# Interface mutations in a minibinder against ZapA

The target is the cell division protein ZapA from Spirochaetota.

Target sequence: MDKTEISFEKKPAIVRRLSSLAGIRRELARVYEEAKGAGADSERVQYYRALTFILTSCAEVLRNEKIEKLEDRLQALEAAKEEAEEGTND

Starting binder sequence: SKKEIKALRKLISKLKKANKLIQELNLAISTGSLSPKEAKKKIKELRKVLKEIKKDLKKDSPLFSKKTVKELKDIYKNLVADAKGLIKYYENN

All structures and binding effects described here are predicted by computation rather than measured.

## Arg9Leu, Gln23Thr and Leu27Trp

In helix 1 of the starting binder, the first parent, Arg9 contacts target Leu74 and Glu78, Gln23 meets Ser57 and Glu60, and Leu27 lies against Phe53. With all three mutated, the modelled interface deteriorates. Leu9 loses the Glu78 salt bridge, Thr23 hydrogen-bonds to target Arg63 instead of Ser57, and Trp27 stays on Phe53. No single cause is isolated.

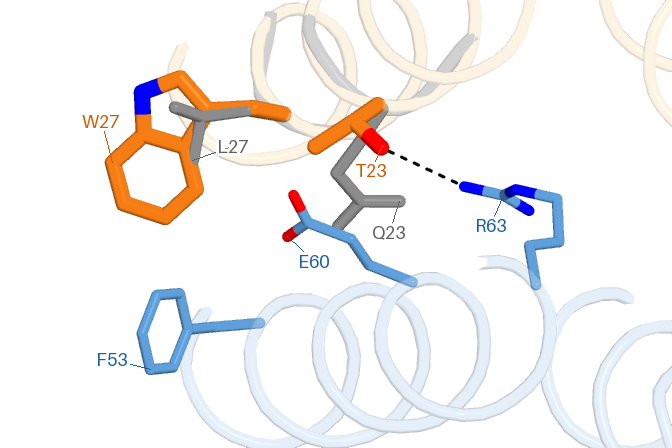
Gln23Thr and Leu27Trp near target Phe53, Glu60 and Arg63, with old side chains gray, new ones orange and target residues blue. Here and below, any dashes link polar atoms that lie close in one sampled model; the text follows the consensus of the predictions, so the two can differ.

## Lys2Glu

Binder Lys2 rests against target Lys81. Reversing its charge leaves the modelled interface essentially unchanged. Glu2 adds a salt bridge to Lys81, perhaps worth little in competition with water.

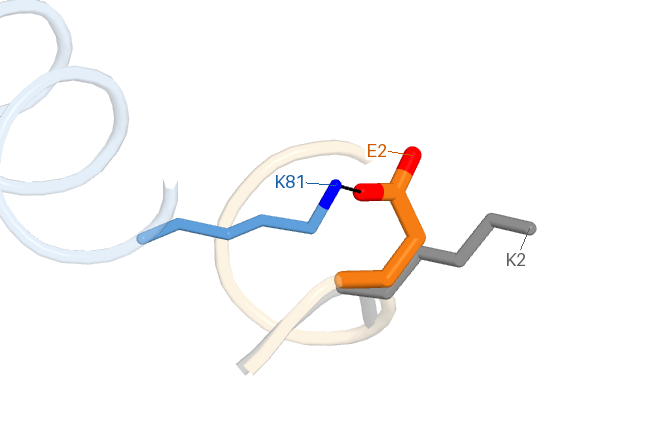
Lys2Glu beside target Lys81.

## Lys2Arg, Leu8Ile and Leu27Ala

The parent's Lys2, Leu8 and Leu27 touch target Lys81, Leu74 and Phe53, respectively. The modelled interface deteriorates in this mutant. Ile8 retains Leu74, but Arg2 and Ala27 make no lasting contact. Uncovering the Phe53 ring may contribute.

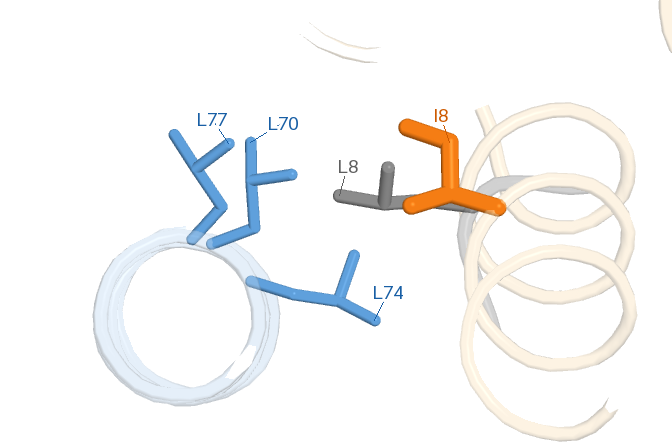
Leu8Ile among target Leu70, Leu74 and Leu77.

## Asn26Leu

Asn26, in binder helix 1, lies against target Thr56. With leucine here, the modelled interface holds steady. Leu26 keeps the same partner, and gains and losses elsewhere may cancel.

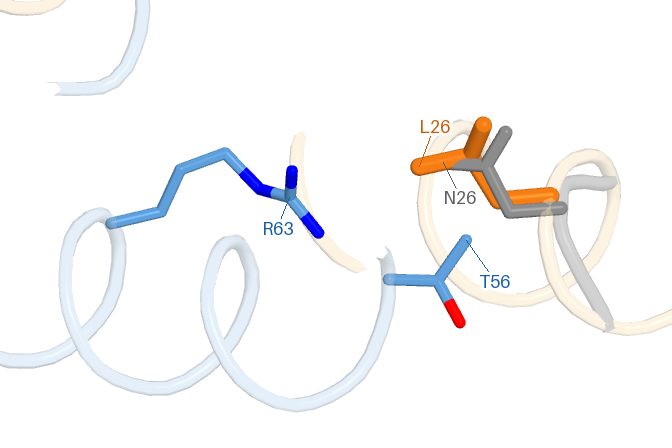
Asn26Leu near target Thr56 and Arg63.

## Ile5Asn, Gln23Leu and Ile75Phe

Binder Ile5 nestles among target Leu74, Leu77, Glu78 and Lys81, Gln23 meets Ser57 and Glu60, and Ile75 in helix 3 touches Lys66 and Ile67. The modelled interface deteriorates sharply, and the mutant cannot be placed reliably. A polar residue among the leucines is one possible cause.

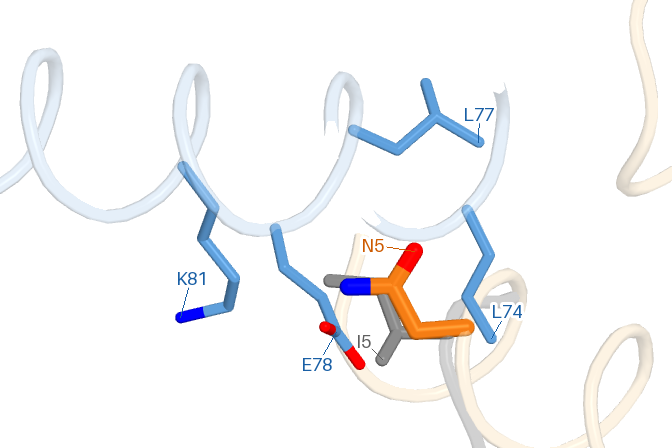
Ile5Asn with target Leu74, Leu77, Glu78 and Lys81.

## Ile5Val and Ile75Trp

This mutant shortens binder Ile5, beside target Leu74 and Leu77, and enlarges Ile75, beside Lys66 and Ile67. Again the modelled interface deteriorates severely. No dependable binding geometry emerges, so contacts cannot explain the loss.

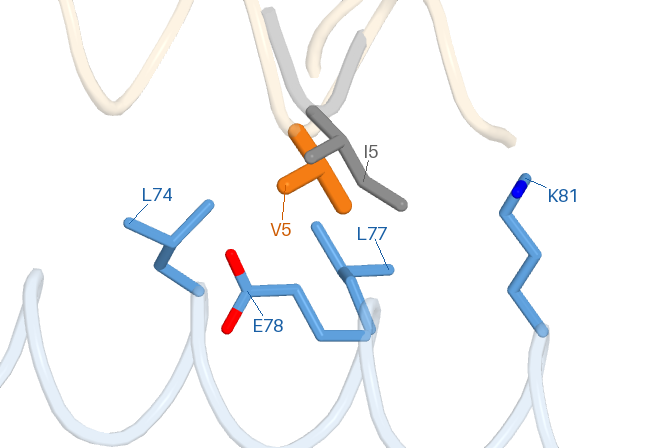
Ile5Val overlaid on the parent's pose, with target Leu74, Leu77, Glu78 and Lys81.

## Ile75Trp

Here binder Ile75, which touches target Lys66 and Ile67, changes alone. The modelled interface deteriorates, though less than in the double mutant, implying that Ile5Val adds harm there. Trp75 meets target Ile67 and Leu70, while binder Asn19 and Asn78 lose hydrogen bonds to Asn64 and Arg63. The large ring may shift the helices.

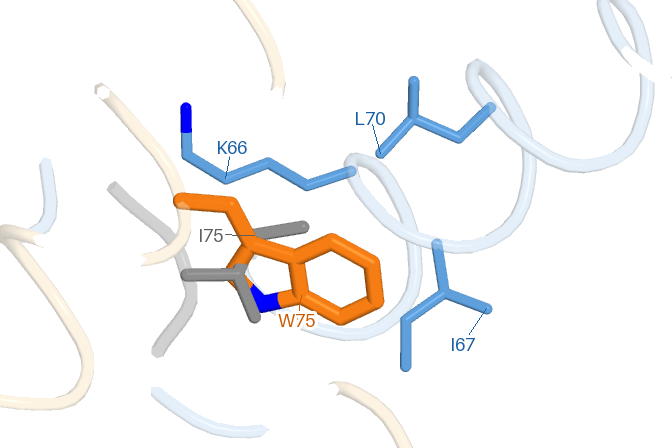
Ile75Trp beside target Lys66, Ile67 and Leu70.

## Arg9Gln

Binder Arg9 leans on target Leu74 and forms a salt bridge with Glu78. Glutamine makes little difference to the modelled interface. It keeps the Leu74 contact and hydrogen-bonds to Glu78, suggesting that the charge is dispensable.

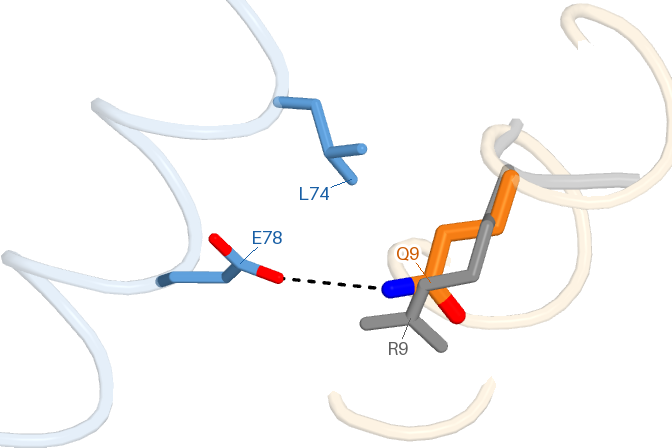
Arg9Gln with target Leu74 and Glu78.

## Glu4Ala, Ile22Trp and Asn78Ile

In the parent, Glu4 touches target Leu77, Ile22 grazes Arg63, and Asn78 contacts Leu21 and hydrogen-bonds to Arg63. The mutant's modelled interface deteriorates. Ala4 loses its partner, Trp22 reaches target Thr56 and Glu60, and Ile78 meets Arg63 without a hydrogen bond. Lost packing at binder Asn26 and Ser30 may also matter.

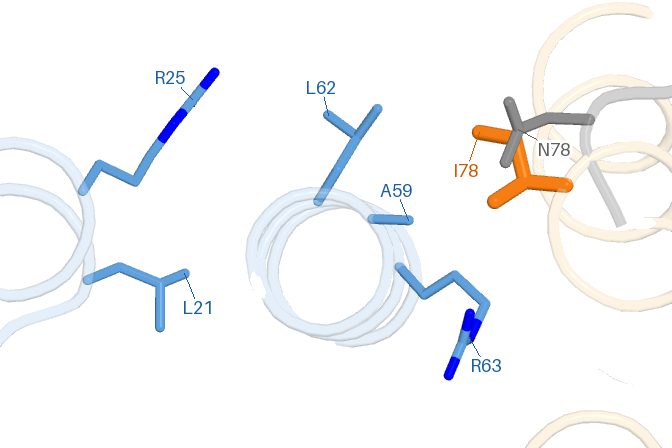
Asn78Ile amid target Leu21, Arg25, Ala59, Leu62 and Arg63.

## Gln23Ile and Asn78His

Binder Gln23 and Asn78 hydrogen-bond to target Ser57 and Arg63, respectively. Replacing both leaves the modelled interface about level. Ile23 rests on target Glu60, while His78 touches Leu21 and bonds to Arg25, possibly offsetting the lost bonds.

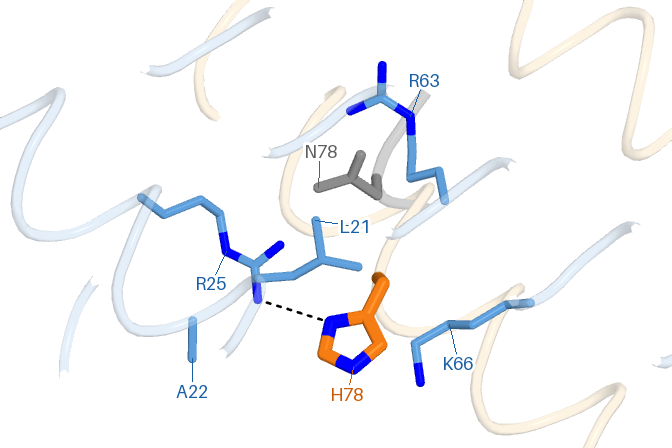
Asn78His amid target Leu21, Ala22, Arg25, Arg63 and Lys66.

## Lys2Glu, Ser30Ala and Leu79Tyr

The parent's Lys2, Ser30 and Leu79 contact target Lys81, Phe53 and Arg63, respectively. The modelled interface improves, and this mutant becomes the parent. Glu2 pairs with target Lys81, Ala30 covers Thr52 as well as Phe53, and Tyr79 lies against Arg63. Binder Gln23 now bonds to Glu60 and Arg63. Since Lys2Glu alone is neutral, the gain probably involves one or both of the other mutations.

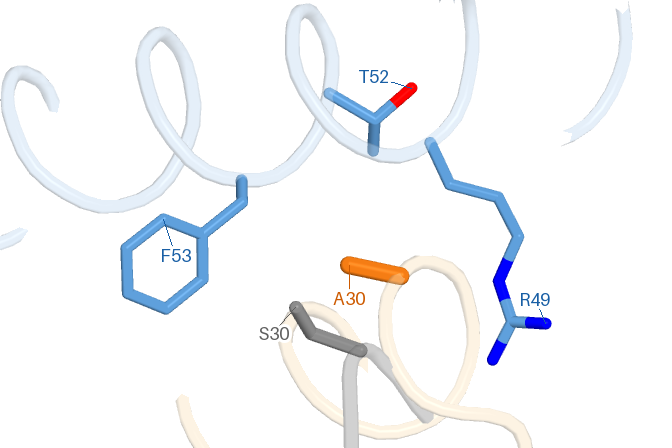
Ser30Ala near target Arg49, Thr52 and Phe53.

## Thr31Asn, Ile75Tyr and Asn93Trp

In the new parent, Thr31 has no stable partner, Ile75 touches target Lys66 and Leu70, and the terminal Asn93 hydrogen-bonds to Tyr32. The modelled interface deteriorates. Asn31 only brushes target Arg49, and Trp93 leaves Tyr32. Tyr75 adds contacts with Ile67 and the Arg63 backbone, yet its bulk may be unfavorable, as with tryptophan.

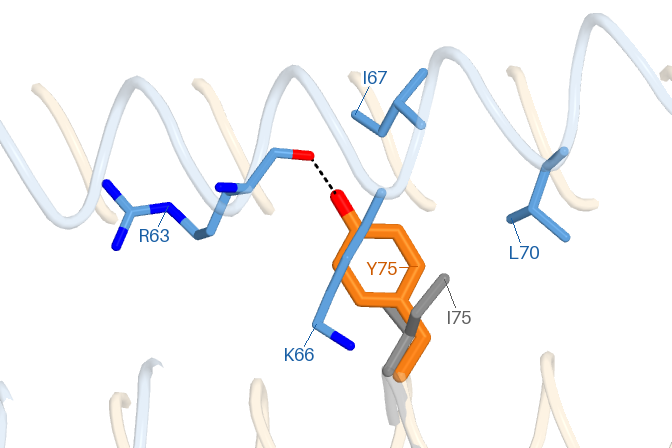
Ile75Tyr with target Arg63, Lys66, Ile67 and Leu70.

## Ile22Pro

Binder Ile22 now packs against target Arg63. On mutation to proline, the modelled interface deteriorates. Pro22 scarcely reaches Arg63, and binder Ile29 and Ala30 lose target Thr52. Proline lacks a backbone amide hydrogen and probably distorts helix 1.

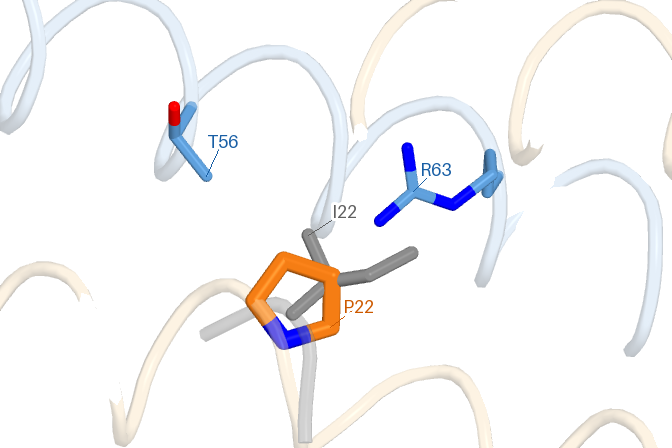
Ile22Pro near target Thr56 and Arg63.

## Asn19Trp, Thr31Trp and Tyr89Val

Binder Asn19 hydrogen-bonds to target Arg63 and Asn64, Thr31 lacks a steady contact, and Tyr89 touches Tyr32. Here the modelled interface deteriorates. Trp19 spreads across target Glu60, Arg63, Asn64 and Ile67, Trp31 reaches Arg49, and Val89 retains Tyr32. The added packing may not repay the loss of Asn19's hydrogen bonds.

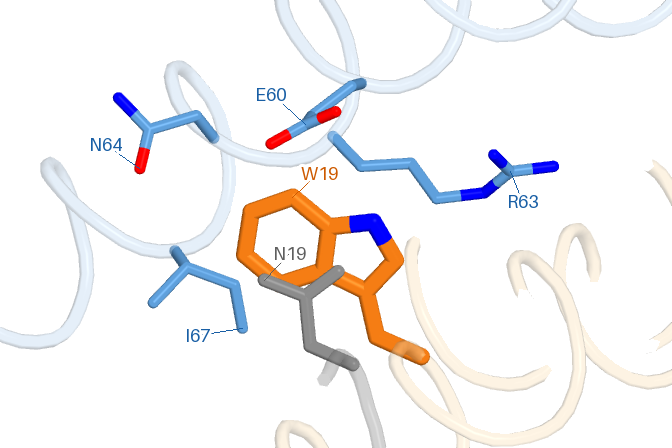
Asn19Trp against target Glu60, Arg63, Asn64 and Ile67.

## Lys67Asp

Lys67, in binder helix 3, sits against the similarly charged target Arg73. The modelled interface is about the same with aspartate. Asp67 hardly reaches Arg73, and binder Thr68 loses its hydrogen bond to it, perhaps cancelling any relief from repulsion.

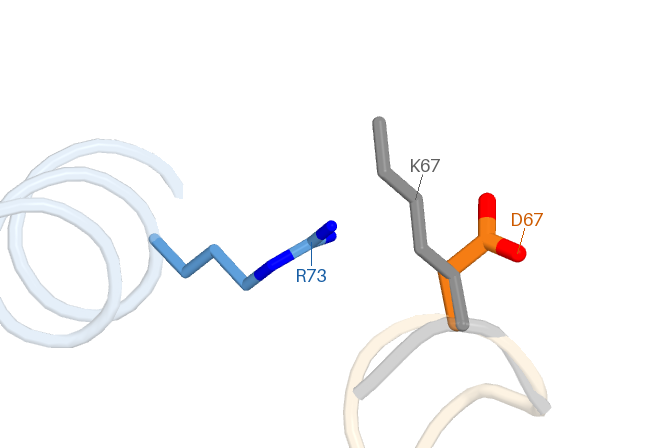
Lys67Asp beside target Arg73.

## Gln23Asn

Binder Gln23 hydrogen-bonds to target Glu60 and Arg63. With the shorter amide, the modelled interface improves, and the mutation is carried forward. Asn23 keeps both bonds, so its own contacts do not explain the gain. The binder may settle differently: its Asp82 regains a salt bridge to Arg63 and its Ile29 meets Tyr32, although its Asn93 releases Tyr32.

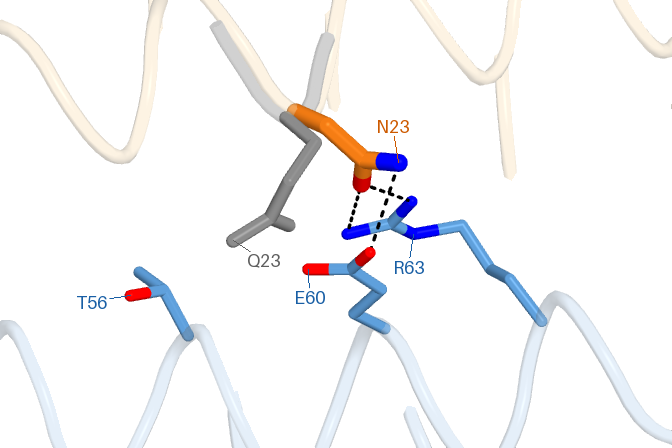
Gln23Asn with target Thr56, Glu60 and Arg63.

## Asn23Gly and Lys67Met

The parent's Asn23 bonds to target Glu60 and Arg63, and its Lys67 adjoins Arg73. The modelled interface shows no clear change. Gly23 gives up both bonds, while Met67 touches Arg73 without repulsion. The effects may offset each other, or both may be small.

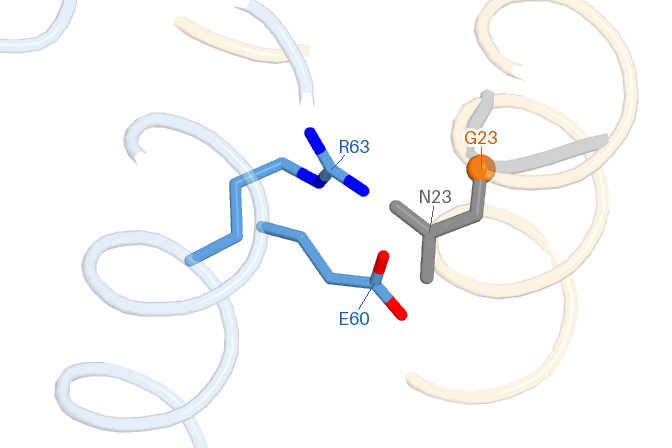
Asn23Gly near target Glu60 and Arg63.

## Leu72Ile and Gly85Leu

In binder helix 3, Leu72 touches target Leu70, whereas Gly85 has no persistent contact. The modelled interface improves, and both mutations are kept. Ile72 retains Leu70, Leu85 fits against target Arg25, Leu28, Ala29 and Tyr32, and binder Asn92 reaches Lys36. Filling that largely nonpolar patch is a plausible explanation, though neither mutation is tested alone.

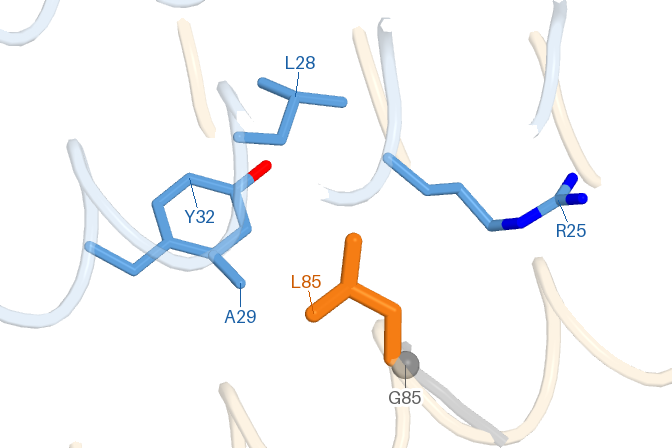
Gly85Leu against target Arg25, Leu28, Ala29 and Tyr32.

## The final design and what the predictions favor

The best design combines Lys2Glu, Gln23Asn, Ser30Ala, Leu72Ile, Leu79Tyr and Gly85Leu. Its modelled interface improves greatly on the starting one and is predicted with confidence.

Final binder sequence: SEKEIKALRKLISKLKKANKLINELNLAIATGSLSPKEAKKKIKELRKVLKEIKKDLKKDSPLFSKKTVKEIKDIYKNYVADAKLLIKYYENN

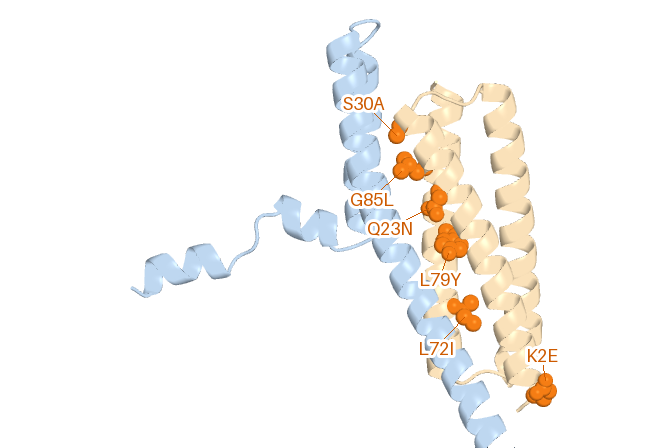
The final complex, with the target pale blue, the binder pale orange and side chains that differ from the start as orange spheres.

The predictions favor aliphatic side chains at binder positions 5, 8, 12, 72 and 75, along target Leu70, Leu74 and Leu77. Further along, they favor leucine at 27 and alanine at 30 over target Phe53, leucine at 85 beside Leu28 and Tyr32, and tyrosine at 79 against Arg63, although these preferences come from combined mutations.

Polar binder residues serve the middle of the site: Asn19 bonds to target Arg63 and Asn64, Asn23 to Glu60 and Arg63, and Asp82 pairs with Arg25 and Arg63. Asparagine is preferred to glutamine at 23, though that position tolerates other residues in some combinations. Charge changes at 2, 9 and 67 matter little alone.

The predictions disfavor aromatic residues at binder position 75 and proline at 22 and, less certainly, replacing Ile5, Asn19 or Leu27.